The target is an HTH HARE-type domain-containing protein from Pseudonocardiaceae, possibly a single domain of it.

Target sequence: MAETLTAQEVAQWMANQVSEHGELYQEDALHLIEKNFGEEFTEQKDNGSWGIASAVLKAFTSLTTETVVWVKGERYWRPREDGDAPGRSQDA

Starting nanobody, numbered sequentially along the chain: QVQLVESGGGSVQAGGSLRLSCAASGYTSGIIAMGWFRQAPGKEREGVAALLTFNGRTYYADSVKGRFTVSLDNAKNTVYLQMNSLKPEDTALYYCAAPYALRGKIPLEADDAYWGQGTQVTVSA

Folding the sequences together gives this model.
Amino acid sequence: MAETLTAQEVAQWMANQVSEHGELYQEDALHLIEKNFGEEFTEQKDNGSWGIASAVLKAFTSLTTETVVWVKGERYWRPREDGDAPGRSQDA
Amino acid sequence: QVQLVESGGGSVQAGGSLRLSCAASGYTSGIIAMGWFRQAPGKEREGVAALLTFNGRTYYADSVKGRFTVSLDNAKNTVYLQMNSLKPEDTALYYCAAPYALRGKIPLEADDAYWGQGTQVTVSA
């Protein structure tokens, strides 16, 4: 039986951060994910920069489709609000 | 900067039960797991039971599965260990722990944690 943490569980942690703190900046999430859970949940992106592993992001988006939005210009997640446009991405 | 205060230890005969409690206070927002470790004289400290604070997934050492149950009261920041069917080999100093970084490990194997002072559990034959 596999006992290791999964991308789904890291995504659940991300969702908890958004609900508890009202916001989660991508840069902060990346740092905390590496620190708390390990490098396996990070990856080097096509542009050479480090980011959150794709499996984690996919799980997070799937888990929070109705509850969390991405604020594109500010690069953070927050809870969806009644006035938000449809879809994941919102303009600042 | 987390303080952990254990209670509930004591002496019991084999087959008996005890319930340990551990209240966490201070800056608890960085805690990702809570649980229990134990150390018998002359042995290394070992993970007993733990859970992830953000989703409730539990972990148990093979030696305690089916006998011990870990649970968390989030409103009180308190983790419990219900110990049933106790055996003399369960005798140990039981520590509450709150891992703040797993670094690829499971909570039962975490080194980066806040630790309580420990509470003694003694099980006589």
């Amino acid at each position: 039986m596999a006992e290791t943490l999964t991308a789904q569980e890291v995504a659940q942690w991300m969702a908890n951060q958004v609900s508890e703190h009202g916001e989660l900046y991508q840069e902060d999430a990346l740092h905390l994910i590496e620190k708390n859970f390990g490098e396996e949940f990070t990856e080097q992106k096509d542009n050479g920069s480090w980011g959150i592993a794709s499996a984690v992001l996919k799980a997070f988006t799937s888990l929070t489709t109705e509850t969390v939005v991405w604020v594109k210009g500010e690069r953070y997640w927050r809870p969806r609000e009644d006035g938000d446009a449809p879809g994941r991405s919102q303009d600042a | 900067q987390v303080q952990l205060v254990e209670s509930g230890g004591g002496s019991v005969q084999a087959g008996g039960s005890l319930r340990l409690s551990c209240a966490a206070s201070g800056y608890t927002s960085g805690i990702i797991a809570m649980g229990w470790f134990r150390q018998a004289p002359g042995k290394e400290r070992e993970g007993v039971a733990a859970l992830l604070t953000f989703n409730g997934r539990t972990y148990y050492a093979d030696s305690v599965k089916g006998r011990f149950t870990v649970s968390l009261d989030n409103a009180k920041n308190t983790v419990y260990l219900q110990m049933n069917s106790l055996k003399p080999e369960d005798t140990a100093l039981y520590y509450c722990a709150a891992p703040y970084a797993l670094r690829g490990k499971i909570p039962l194997e975490a080194d980066d944690a806040y630790w309580g002072q420990g509470t003694q559990v003694t099980v006589s034959a």

Every structure and outcome here reflects how a prediction model sees the interface, and none was measured in a laboratory.

The first variant carries K105L/A113F, both in the nanobody's CDR3, and its predicted affinity is about that of the starting design. Lys105 only grazes the target's Leu5, and leucine does no more, while position 113 has no lasting target contact as either alanine or phenylalanine. Elsewhere, the binder's Asn55 gains a hydrogen bond to the target's Glu9, and its Phe54 loses contact with the target's Asn16. The starting design remains the baseline, the best design so far, on which each new variant is built.

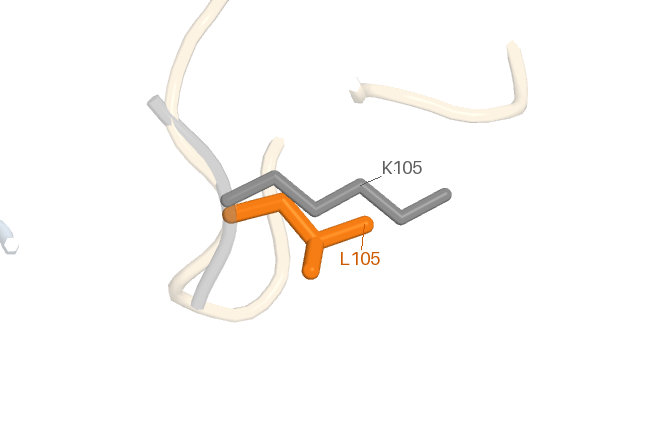
K105L is shown with no target residue near enough to draw, in close-up colours of gray for the old side chain, orange for the new and blue for any target residues. The close-ups each come from a single predicted structure, whose polar contacts are dashed; the discussion ignores those that don't recur across predictions.

N55S/A113F pairs a CDR2 mutation with the same phenylalanine, and again predicted affinity hardly moves. Asn55 brushes Glu9 and Gln12 on a target helix, whereas the shorter serine makes no steady contact, and Phe113 stays off the target. The binder's Phe54 and Arg57 give up packing against the target's Asn16 and Glu9, respectively, at no evident net cost. Neither mutation is kept.

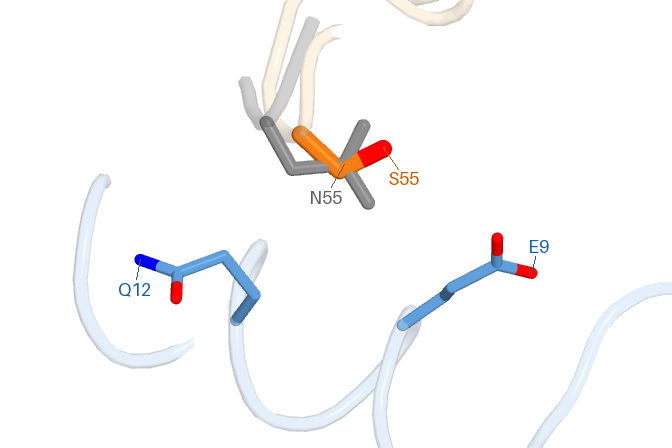
N55S is shown with the target's Glu9 and Gln12.

With L52I, in CDR2, predicted affinity falls sharply. Leu52 lies against the target's Leu5, a hydrophobic contact on the loop near the target's N-terminus, but the isoleucine variant cannot be placed on the target with confidence. Isoleucine is equally large and similarly nonpolar, yet it branches closer to the backbone. That shape may fit poorly in these surroundings, although there is no reliable structure to confirm it. Leucine stays.

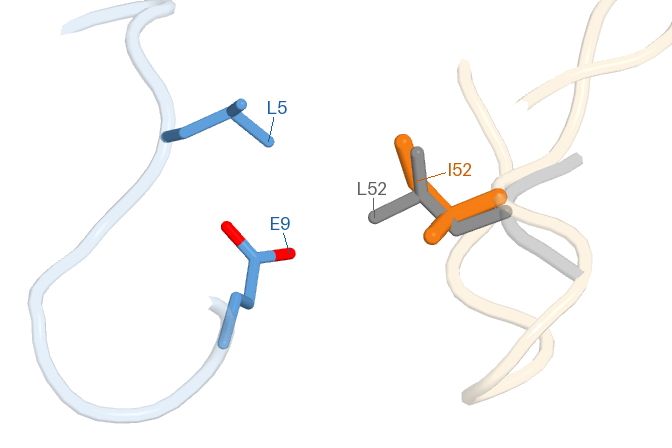
L52I is shown with the target's Leu5 and Glu9.

I106T, in CDR3, performs on a par with the baseline in silico. Ile106 rests against the target's Glu3, which the smaller, more polar threonine scarcely reaches. Meanwhile, the binder's Asn55 forms a hydrogen bond to the target's Glu9, and its Ala101 settles against the target's Lys35. These gains may offset the lost packing, or that packing may matter little. The baseline is unchanged.

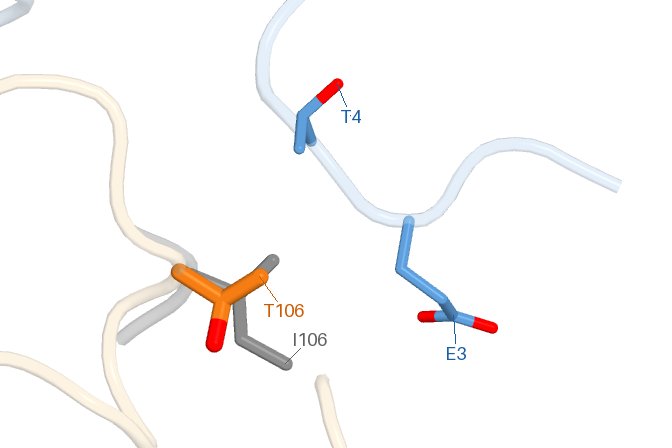
I106T is shown with the target's Glu3 and Thr4.

D111S leaves predicted affinity essentially level. Neither aspartate nor serine at this CDR3 position holds a contact with the target. Removing a negative charge could in principle help against an acidic surface, but no benefit appears here, and the mutation is dropped.

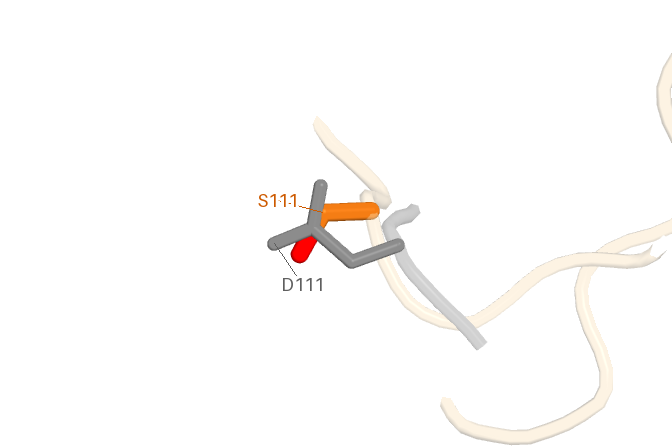
D111S is shown with no target residue in drawing range.

Predicted affinity is lower for L102Q. In the baseline, this CDR3 leucine links two parts of the site: its side chain meets the target's Leu5, and its backbone hydrogen-bonds to that of the target's Asn36. With glutamine, no dependable binding arrangement emerges. Glutamine could in principle make the same backbone bond, so the likelier problem is a polar amide in a nonpolar spot, where it would shed water without finding a partner. Leu102 is retained.

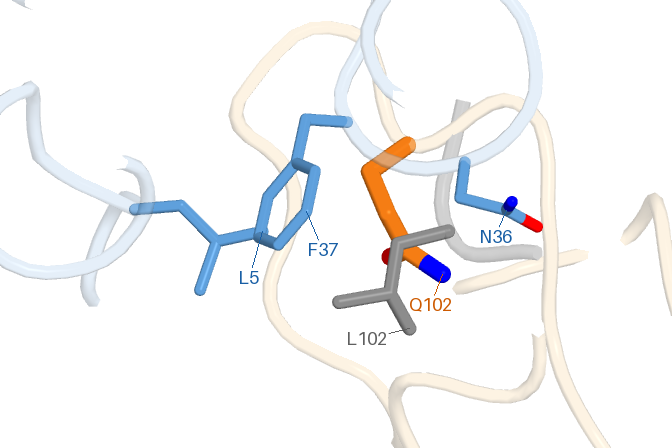
L102Q is shown with the target's Leu5, Asn36 and Phe37.

A101R, at the neighbouring CDR3 position, underperforms in silico. Ala101 makes only glancing contact with Lys35 and Asn36 near the end of a target helix, and the arginine variant's placement is uncertain. A long cationic side chain might crowd this helix or be repelled by the lysine. The baseline keeps its alanine.

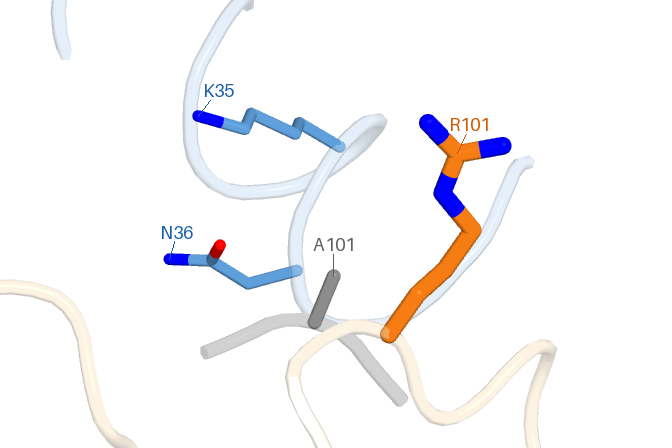
A101R is shown with the target's Lys35 and Asn36.

S29D/A101L, which alters CDR1 and CDR3 together, brings a large fall in predicted affinity. Ser29 has no stable target contact and Ala101 only light ones, and the variant yields no trustworthy complex in which to examine their replacements. Leucine would add bulk beside the target's Lys35 and Asn36, while aspartate would add negative charge near an acidic protein. Their effects cannot be separated, and both are discarded.

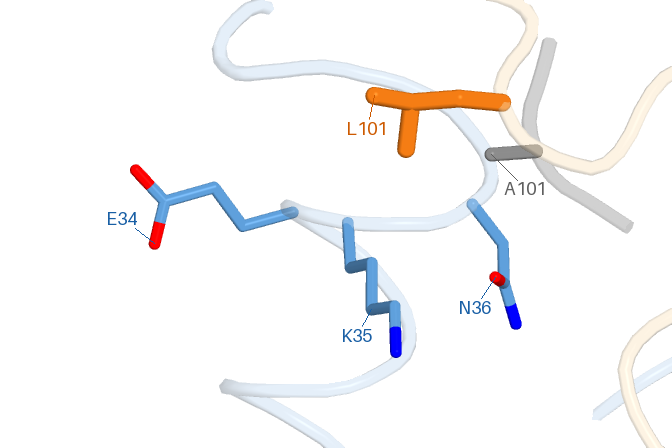
A101L is shown with the target's Glu34, Lys35 and Asn36.

Under A101V, predicted affinity also falls. Valine is a modest, uncharged enlargement of the alanine that skims the target's Lys35 and Asn36, yet the binding geometry again becomes uncertain. Since arginine, leucine and valine all appear in poorer variants, size is a better common explanation than charge. Light contact need not mean spare room, and Ala101 stays.

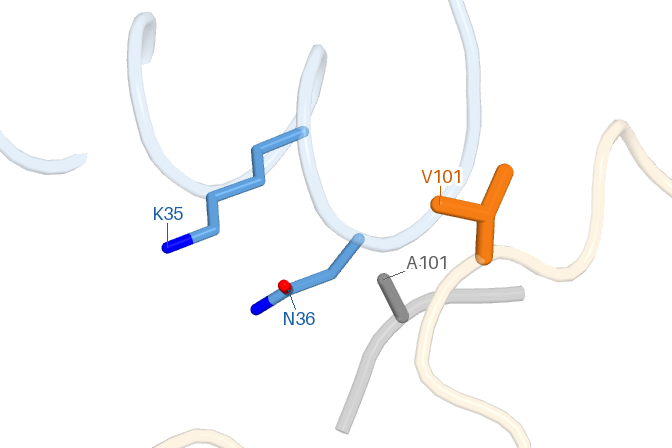
A101V is shown with the target's Lys35 and Asn36.

A113F on its own outperforms the baseline in silico. Position 113 has no sustained target contact before or after, so any effect is presumably indirect, perhaps through the way CDR3 sits. The binder's Asn55 gains a hydrogen bond to the target's Glu9, and Ala101 packs against the target's Lys35. The binder's Leu102 trades its contact with Leu5 and its backbone bond to Asn36 for packing against Asn36, while Phe54 leaves the target's Asn16. These mixed changes do not clearly explain the gain, or its absence when A113F accompanied K105L or N55S. The A113F variant becomes the baseline.

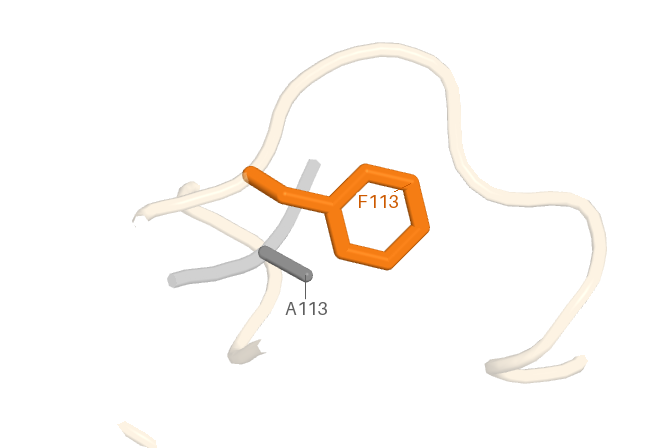
A113F is shown with no target residue close enough to appear.

For L102A, predicted affinity holds about steady. In the new baseline, Leu102 leans on the target's Asn36 and shares a backbone hydrogen bond with the target's Lys35. Alanine gives up that packing but hydrogen-bonds to Asn36 through its backbone. The binder's Gly30 adds a backbone bond to the same residue, and Phe54 returns to the target's Asn16. A small nonpolar side chain thus seems tolerable in this background, but with no advantage it is not adopted.

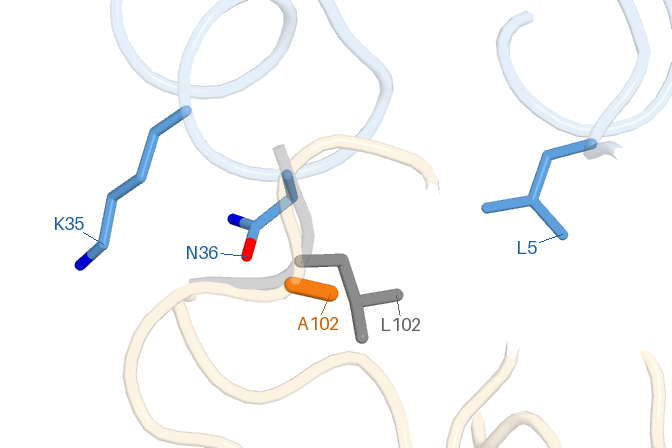
L102A is shown with the target's Leu5, Lys35 and Asn36.

Predicted affinity is far lower with L52I/K105L. Beforehand, Leu52 lightly touches the target's Leu5 and Glu9, and Lys105 is marginally in contact with Leu5. Afterwards, the model finds no convincing placement for the nanobody. The earlier result for L52I alone makes isoleucine the natural suspect, though this pair does not isolate it. The baseline still carries only A113F.

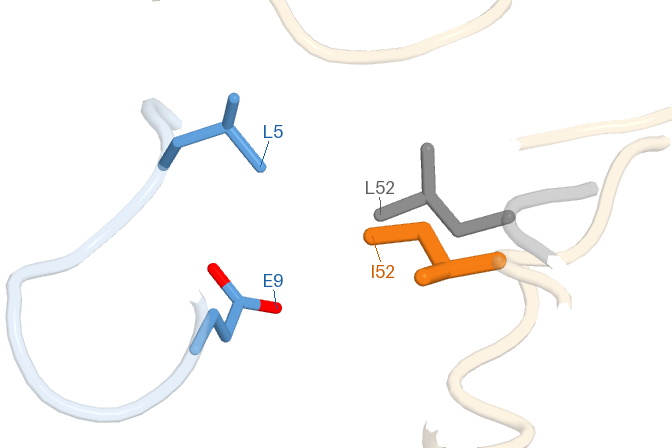
L52I is shown beside the target's Leu5 and Glu9.

N55S/I106T combines mutations in CDR2 and CDR3, and predicted affinity rises. Serine loses the hydrogen bond that Asn55 made to the target's Glu9 and stays only loosely in touch, while position 106 shifts its packing from the target's Glu3 to Ala2. The binder's Phe54 and Leu102 both close onto the target's Leu5, and Ala101 moves from Lys35 to Asn36. In exchange, Leu102 stops packing on Asn36, and the binder's Arg103 loses a backbone bond to the target's Lys35. Better burial of Leu5 is a plausible source of the gain, but neither mutation can take the credit alone. Both join A113F in the baseline.

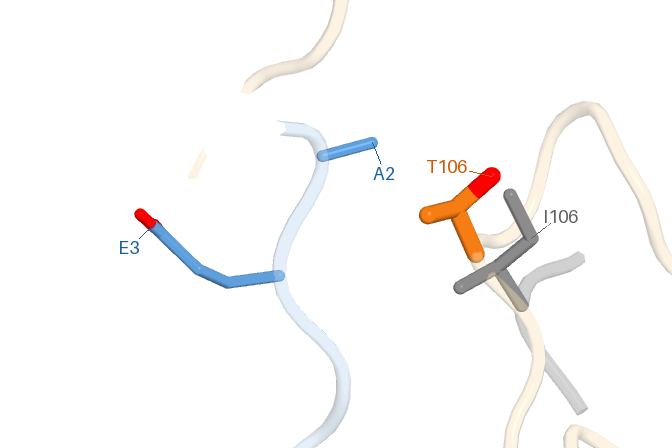
I106T is shown with the target's Ala2 and Glu3.

K105L by itself makes no appreciable difference to predicted affinity. Neither lysine nor leucine now keeps a contact with the target. The binder's Arg57 and Tyr59 pick up hydrogen bonds to the target backbone at Ala2 and Glu3, respectively, but extra bonds in a model do not guarantee a better outcome. Lys105 remains.

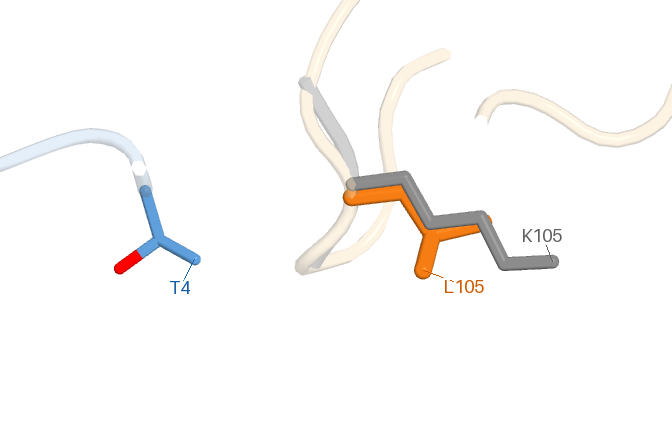
K105L is shown with the target's Thr4.

L52I, applied to the A113F/N55S/I106T baseline, raises predicted affinity. Isoleucine sits against the target's Leu5 as leucine did, and the differences appear around it. The binder's Tyr59 packs against the target's Glu3 and hydrogen-bonds to its backbone, and Arg103 packs against the target's Gly38, while Phe54 loses a backbone hydrogen bond to the target's Asn16. The same mutation featured in two much poorer variants, both lacking Ser55 and Thr106. That pair may reposition the loops enough for isoleucine's branch to fit, so its value appears to depend on its surroundings. L52I enters the baseline.

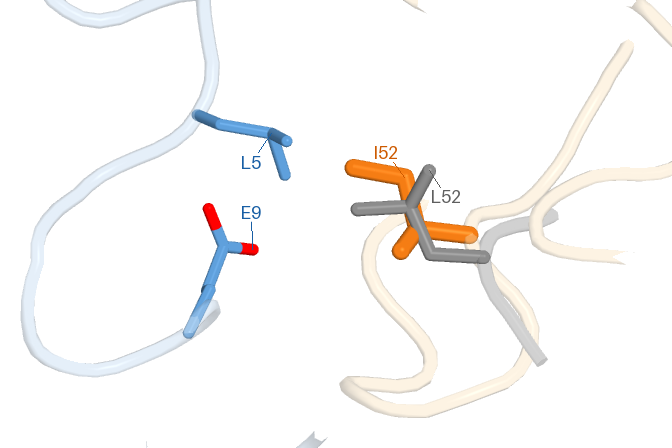
L52I is shown next to the target's Leu5 and Glu9.

L102F underperforms by a wide margin in silico. The backbone hydrogen bond to the target's Asn36 survives, but the side chain leaves the target's Leu5 for Phe37. The binder's Arg57 and Arg103 lose their hydrogen bonds to the target backbone at Glu3 and Lys35, and Ala101 no longer packs against Asn36. An aromatic pairing can be favorable, yet this larger, rigid ring seems to disturb both sides of the interface. Together with the glutamine and alanine results, this suggests a place for a nonpolar residue no bigger than leucine, and leucine is kept.

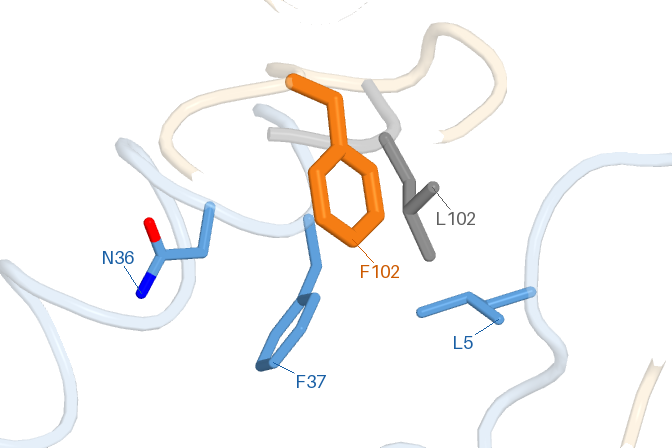
L102F is shown with the target's Leu5, Asn36 and Phe37.

With S29T, in CDR1, predicted affinity is much the same. Ser29 now just reaches the target's Glu20 and His21, and threonine has no persistent contact. So little changes that the position looks peripheral, and serine stays.

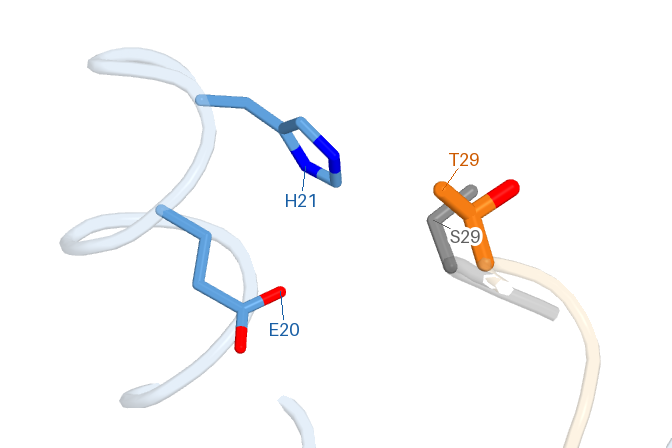
S29T is shown with the target's Glu20 and His21.

Predicted affinity falls steeply with Y59R, in CDR2. Tyr59 both lies against the target's Glu3 and hydrogen-bonds to its backbone, and arginine replaces these contacts with a salt bridge to the same residue. The binder's Arg57 also loses its bond to the Glu3 backbone, and Arg103 comes away from the target's Gly38. A salt bridge between flexible, probably exposed side chains competes with water, and it seems a poor substitute for a ring that helps hold the target's loop in place. The mutation is not carried forward.

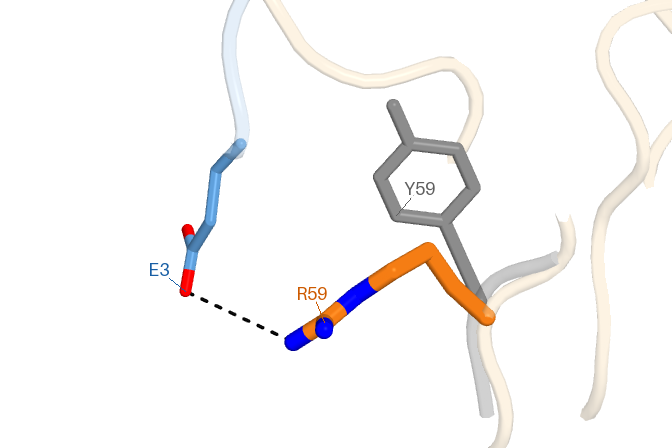
Y59R is shown with the target's Glu3.

The best design overall is L52I/N55S/I106T/A113F, with a confidently modelled interface and a predicted affinity far higher than that of the starting nanobody.

Final sequence: QVQLVESGGGSVQAGGSLRLSCAASGYTSGIIAMGWFRQAPGKEREGVAALITFSGRTYYADSVKGRFTVSLDNAKNTVYLQMNSLKPEDTALYYCAAPYALRGKTPLEADDFYWGQGTQVTVSA

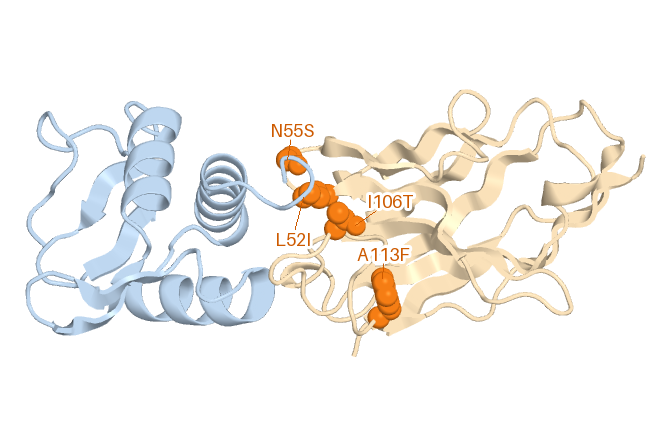
The whole final complex is shown with the target in pale blue, the binder in pale orange and the side chains that differ from the start as orange spheres.

Against this target, the predictions favor a nonpolar core with polar contacts around it. In the final model, the binder's Ile52, Phe54 and Leu102 gather around the target's Leu5. Phe54 also meets the target's Glu9, Trp13 and Phe37, and the binder's Ile32 covers Asn36 and Phe37. Position 52 suits an aliphatic side chain, with isoleucine preferred only in the background containing Ser55 and Thr106. Position 102 suits leucine, with alanine tolerated in the one background tried, and position 101 does best as alanine, close against the target's Asn36.

Around this core, the binder's Arg57 forms a salt bridge with the target's Glu9 and hydrogen-bonds to the backbone of Glu3 and Thr4. The binder's Ser55 also hydrogen-bonds to Glu9 in the final model, while Tyr59 and Thr106 pack against Glu3. On the other side, the binder's Arg103 pairs with the target's Glu34, bonds to the backbone of Glu34 and Lys35, and rests on Gly38. Ile32, Phe54, Arg57 and Arg103 were never varied, so their importance is inferred from contacts alone.

The predictions disfavor enlarging binder position 101, placing glutamine or phenylalanine at 102, and exchanging the tyrosine at 59 for arginine, even though it supplies a complementary charge. Leucine at 105, serine at 111 and threonine at 29 offer no gain. Phe113 is favored despite making no steady target contact, and, like Ile52, it shows that a mutation's predicted value depends on the mutations that accompany it.